The starting design is a 66-residue minibinder that rests its first and third helices against shikimate dehydrogenase (NADP(+)) from Hyphomicrobiales.

Target sequence: MNTKKINDFKLGVLGYPLSHTLSPNIHNYWLSNYKLNGIYEKVEVSPKDLKDFFSNNIMQYRGLNVTIPHKVDVFNYMDEVSDSAKVIGAINCITLSDNKLIGSNTDSDGFMQGLTNAYSSINFENKNALVIGAGGASRAIIHSLQMKSVRNISVTNRSQDRLQSLKQIFGNKISVIDWGSIYEQIKNFNLIINCTSLGMLGKDEINIDLSHQKEKSLVIDLVYNPLETRLIVEARKNYHDYLNGIPMLLNQAALSWVRWLAINPRITDELISNISNSIT

Starting binder sequence: MISKEEAKERIETVIKARKEMGYKVDDSDKRVQAVLDKYLDKPLTEEEFQEFVLELIEVYKELKKE

A model of the two together, with the target as the first chain:
């Protein structure tokens, strides 16, 4: 069996740990479909080894996605950073171009493209949005909502310190909601987005009652494992619109391909089915 | 087939990504307009859409050298 293959290029996902990432499944599906001689691999690098990785290993890759815990620290190693990644404060996409490292963020546009593909008639200017979470995903979501002129953006988080830090970043463009008041205030929001790991397999749940909403809502959970979180089930049971994390997952990956390979890959029903089935 | 409306939306996403990578993007340049006119006149196959992307990116590479 030939175990040595000379690839034209290498891609990967940089993070620690990476045991549960679906990114290789997505990108290797496209590499096969577009008949490209490349590979997408897991690049497990602990925080203490990050400097050594950028000194000695980075140049073998045409591009990398970046996930937890490195989305912020990789700023230190970029030659250039896109304006949106600077505003968001997180990099999920590194491109090697002309021996320079360019950091960018595909989470913000990937989220919005996934959302508008699923709900093409959405009116953002009528949305009173609640964003749950204060991390990098939350920043990317807030940025995308601001670009769509959402009427009001409110943010809540279990950690008060992180919520105040987010307020410093976005200022008057967001309102902060105390975590303890979310249950009595939830009825006032018609766009609700979970940007935390709450509801993910093995994590604490979000238990929000959606039966008293003032109007039909759109409920988005960036969690995709399980495919139907309790938040999504609650939305469905109460006849709200809903979306899980699969559209954002696939669209952020496609936007990375544009940067790395100058290809805008197609998100086919087969790909969606393959990824969804691997989660079961 | 990709409708011209879908192709326009998708190509705008490609243009934004190239701008974020630091490429000069000049939509008024006649070479850029010629590529847009060539491909956005009719529905496209997926293969034709990827040709569109490649042609547009080559024009932006030429502009960067200038």

All structures and binding effects here are computed rather than measured, and they may be mistaken.

On binder helix 1, T13, V14, A17 and M21 cover a patch formed by target L255, V258 and R259. Binder K16 and E20 form salt bridges with target D109 and R259 respectively, while binder R10 hydrogen-bonds to target N264. On helix 3, E46 hydrogen-bonds to target Y34, and binder F49, Q50 and I57 meet the target loop containing A262 and N264.

## Candidate 1

The mutations are R to L at position 10, M to D at position 21 and Q to F at position 50. Benchmarked against the start, this candidate ranks far lower for predicted binding.

No reliable pose emerges. Binder R10 and Q50 originally hydrogen-bond to the backbone of target N264, which leucine and phenylalanine side chains cannot do. Aspartate also lacks methionine's long reach along target R259. Any of these changes could contribute.

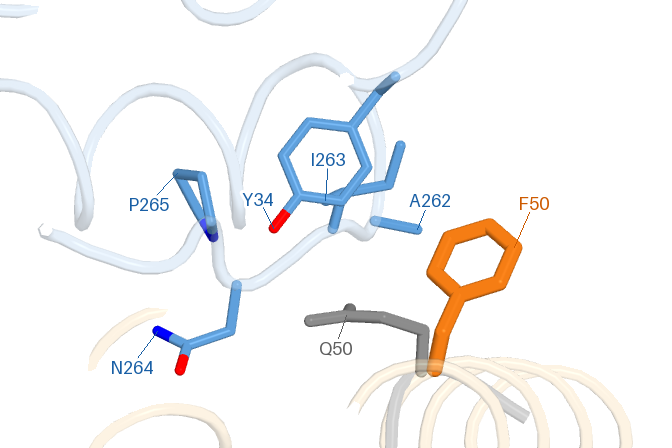
Q to F at position 50 is overlaid on the earlier pose near target Y34 and N264, with the old side chain gray, the new one orange and target residues blue. Here and below, any dashes link polar atoms that lie close in one sampled model; only those that persist from model to model count as bonds in the text.

## Candidate 2

With E to R at position 20 and Q to L at position 50, predicted binding is far inferior to that of the start.

The binder's placement is uncertain. Arginine puts a positive charge where E20 pairs with target R259, so repulsion is plausible, and leucine cannot keep the hydrogen bond to target N264.

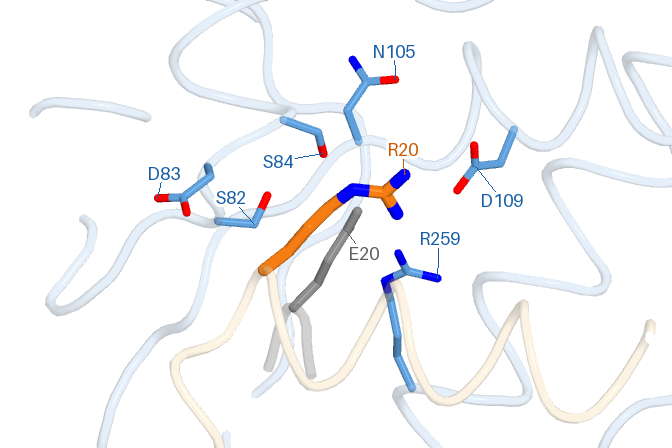
E to R at position 20 is overlaid on the earlier pose near target S84, D109 and R259.

## Candidate 3

The predicted effect of A to V at position 17 is better target engagement than at the start.

Like alanine, this helix 1 valine lies against target V258 and R259, and its extra methyl groups probably fill the space better. The gain comes despite lost packing by binder T13 and K16 and a lost hydrogen bond from binder E20 to target S84. V17 is carried forward.

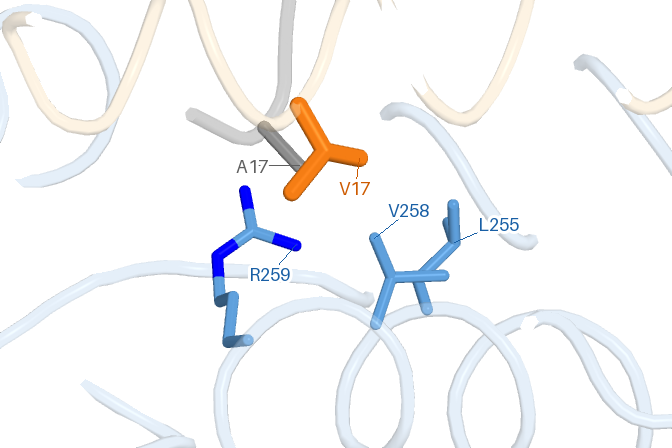
A to V at position 17 is shown with target L255, V258 and R259.

## Candidate 4

This candidate combines T to S at position 13, R to F at position 18 and F to E at position 49. Its predicted affinity comes out ahead of the best design so far.

All three old side chains only graze the target. Now binder S13 hydrogen-bonds to target Q113, binder F18 offers a nonpolar ring to target V258, and binder E49 forms a salt bridge with target R266. Each suits its partner chemically, but their contributions cannot be separated.

Elsewhere, binder I2 settles against target R266, K16 regains its packing and E20 its hydrogen bond. Binder E6 loses a salt bridge to target R266, and binder R10 loses some contact. All three mutations are kept.

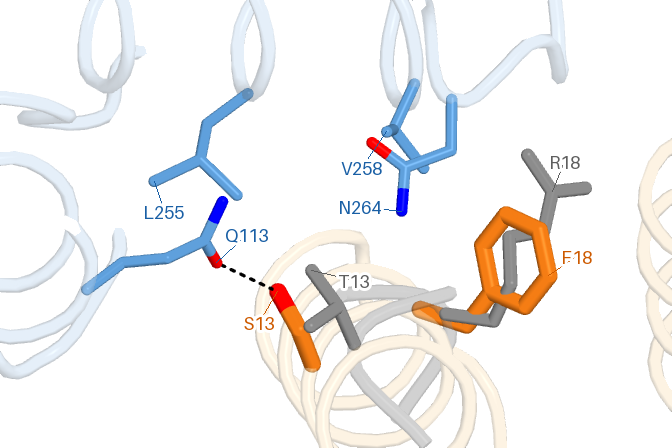
T to S at position 13 and R to F at position 18 appear with target Q113, L255 and V258.

## Candidate 5

Modeling suggests that, with E to T at position 20, the binder loses much affinity relative to the best design so far.

Glutamate links helix 1 to target S84 and R259. Threonine instead hydrogen-bonds to target R62, in a different pose. A short, neutral side chain apparently cannot hold the original arrangement.

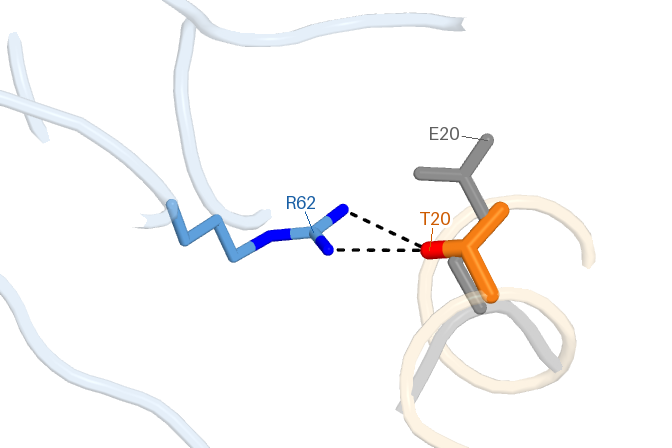
E to T at position 20 is shown near target R62, with the old binder overlaid on the new pose.

## Candidate 6

The mutations are R to E at position 10, E to N at position 49 and L to I at position 54. Against the best design so far, predicted binding ranks far lower.

The pose shifts. Binder position 10 loses its hydrogen bond to target N264, and position 49 its salt bridge to target R266. Binder I54 and Q50 now lean on target Y34, which seems insufficient compensation.

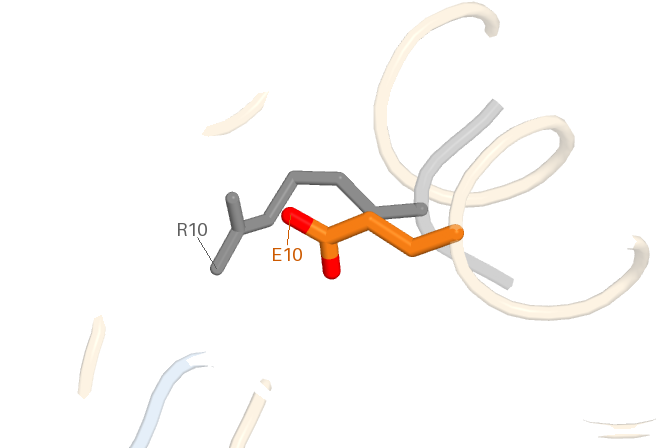
R to E at position 10 is shown with the old binder overlaid on the new pose and no target residue close enough to draw.

## Candidate 7

When K to E at position 16 is set against the best design so far, its computed binding is far inferior.

Lysine on helix 1 pairs with target D109, whereas glutamate finds no stable contact, probably because the two acids repel. Binder F18 also loses its packing against target V258.

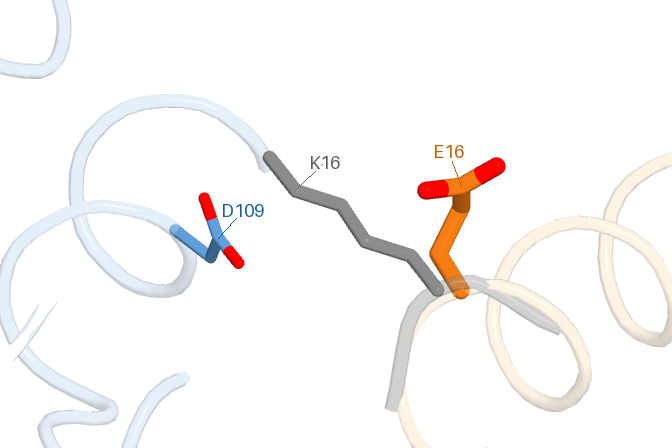
K to E at position 16 is shown with target D109.

## Candidate 8

Together, E to S at position 20, L to V at position 44 and E to S at position 46 sharply reduce predicted engagement relative to the best design so far.

The binder adopts another pose, with S20 hydrogen-bonding to target R62, much as threonine does in candidate 5. Binder S46 lacks glutamate's bond to target Y34, and the binder's loop residue V44 has no steady partner. The resemblance points to position 20 without clearing the others.

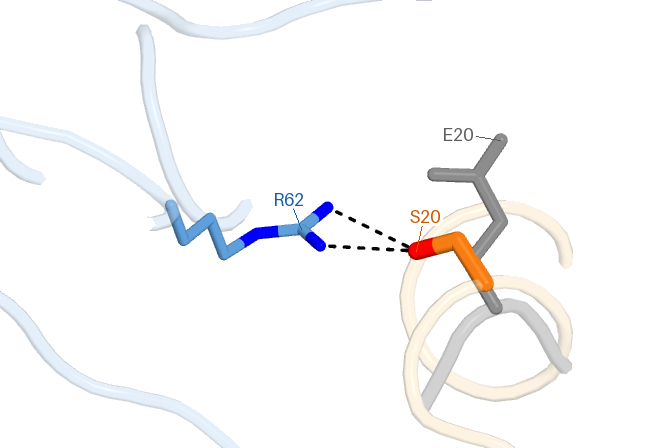
E to S at position 20 appears near target R62, with the old binder overlaid on the new pose.

## Candidate 9

This candidate carries M to I at position 1, R to N at position 10 and E to R at position 46. Its predicted affinity comes out far behind the best design so far.

Without a dependable pose, explanations are tentative. Asparagine may be too short to reach the backbone of target N264, and binder R46 may repel target R266.

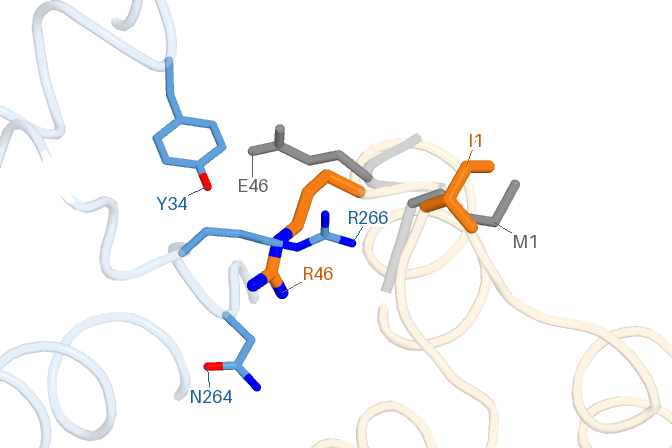
E to R at position 46 and M to I at position 1 are overlaid on the earlier pose near target Y34 and R266.

## Candidate 10

Modeling suggests that V to M at position 53 costs the best design so far much of its affinity.

On helix 3, valine sits against target A262. Methionine reaches target I263 and N264 instead, while binder E46 loses packing against target Y34. The longer side chain may fit poorly, though the contacts do not explain so large a drop.

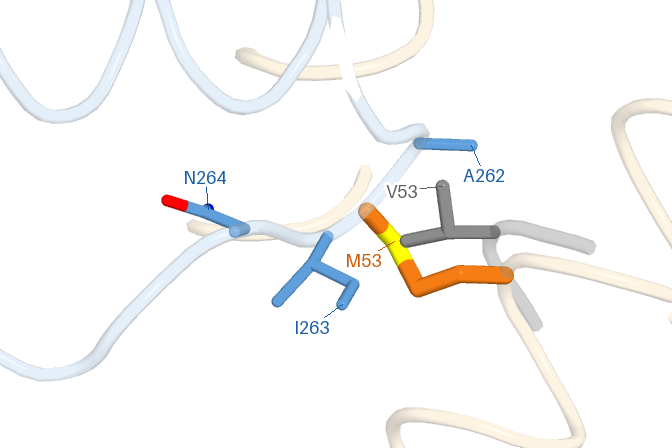
V to M at position 53 is shown with target A262, I263 and N264.

## Candidate 11

The mutations are K to G at position 16, E to N at position 49 and V to L at position 53. Benchmarked against the best design so far, predicted binding ranks far lower.

The pose is unresolved. The charged partners of target D109 and R266 are both gone, and glycine may destabilize helix 1, so leucine's own effect is unknown.

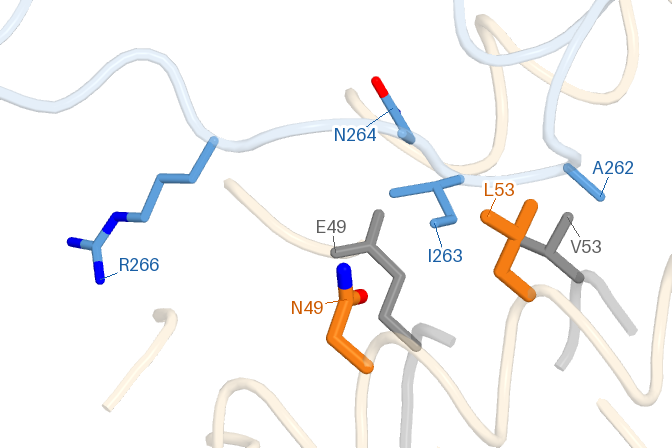
V to L at position 53 and E to N at position 49 appear with target A262, N264 and R266.

## Candidate 12

With I to Q at position 2 and E to Y at position 46, computed binding proves far inferior to the best design so far.

In the binder's opening loop, Q2 gives up isoleucine's contact with target R266. Binder Y46 still touches that arginine but makes no hydrogen bond to target Y34. Binder R10 and E49 also lose their polar links, which probably outweighs new contacts from binder E20 and Q50.

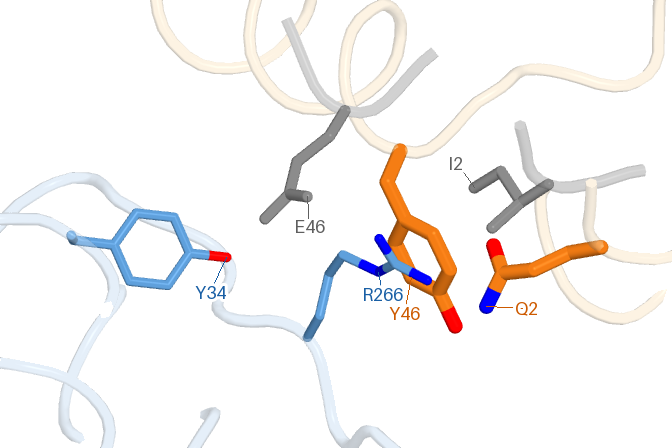
E to Y at position 46 and I to Q at position 2 are shown with target Y34 and R266.

## Candidate 13

The predicted effect of R to Q at position 10 and E to H at position 49 is much weaker engagement than in the best design so far.

No convincing placement is found. Glutamine has less reach toward target N264, and histidine offers no negative charge to target R266. Either could matter.

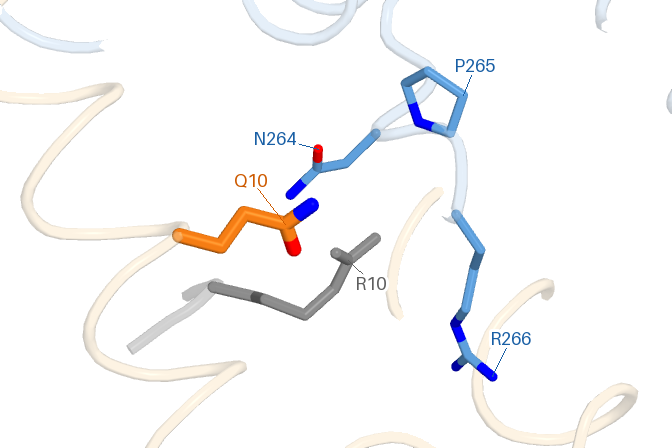
R to Q at position 10 is overlaid on the earlier pose near target N264, P265 and R266.

## Candidate 14

This candidate pairs L to K at position 54 with I to L at position 57. Its predicted affinity comes out far ahead of the best design so far.

Both old helix 3 residues merely brush target A262. Binder L57 still does, but K54 donates a hydrogen bond to that residue's backbone. Binder E49 and Q50 also gain hydrogen bonds to target N264. This polar network plausibly explains the gain, although neither mutation is tested alone. Both are kept.

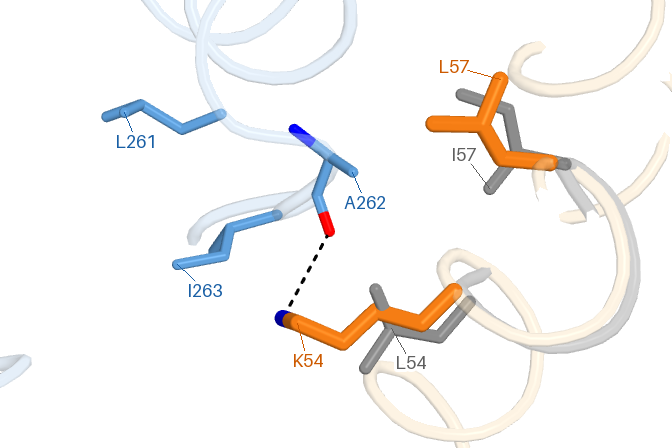
L to K at position 54 and I to L at position 57 appear with target L261, A262 and I263.

## Candidate 15

Modeling suggests that, with S to R at position 13 and K to E at position 16, the binder loses affinity relative to the best design so far.

Binder R13 keeps the hydrogen bond to target Q113 and adds packing against target L255. As in candidate 7, however, binder E16 cannot pair with target D109, which is the likely cost.

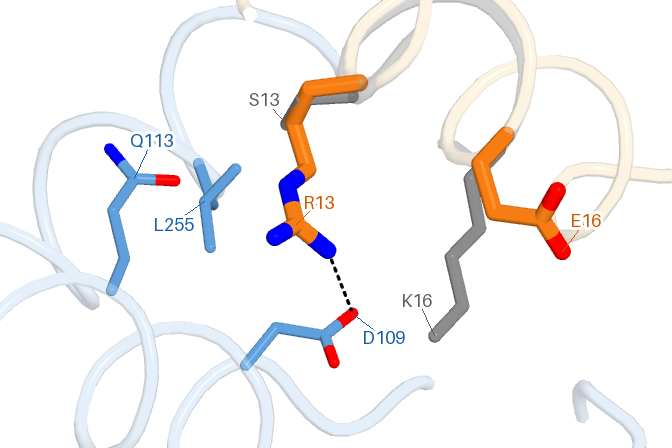
S to R at position 13 and K to E at position 16 are shown with target D109, Q113 and L255.

## What the target wants

Candidate 14 is the best design overall, with predicted binding far better than the start. Its mutations give it S13, V17, F18, E49, K54 and L57.

Final binder sequence: MISKEEAKERIESVIKVFKEMGYKVDDSDKRVQAVLDKYLDKPLTEEEEQEFVKELLEVYKELKKE

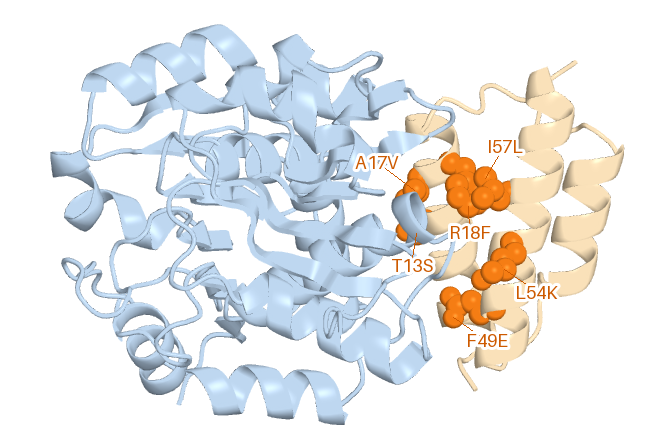
The final complex shows the target in pale blue and the binder in pale orange, with side chains that differ from the start as orange spheres.

On binder helix 1, the predictions favor nonpolar V14, V17, F18 and M21 over target V258 and R259. Alongside them belong a positive residue at position 16 for target D109 and glutamate at position 20 for target S84 and R259. Single mutations support the choices at 16, 17 and 20 most directly.

Along the target's A262 to R266 loop, the predictions favor long hydrogen-bond donors at binder positions 10, 50 and 54, an acid at 49, compact valine at 53 and nonpolar packing at 2. Binder S13 and E46 add hydrogen bonds to target Q113 and Y34. Most of these preferences rest on combined mutations and are less certain.

The predictions argue against reversing the charge at binder position 16, shortening E20, placing methionine at 53, or removing the polar side chains that hold the target loop.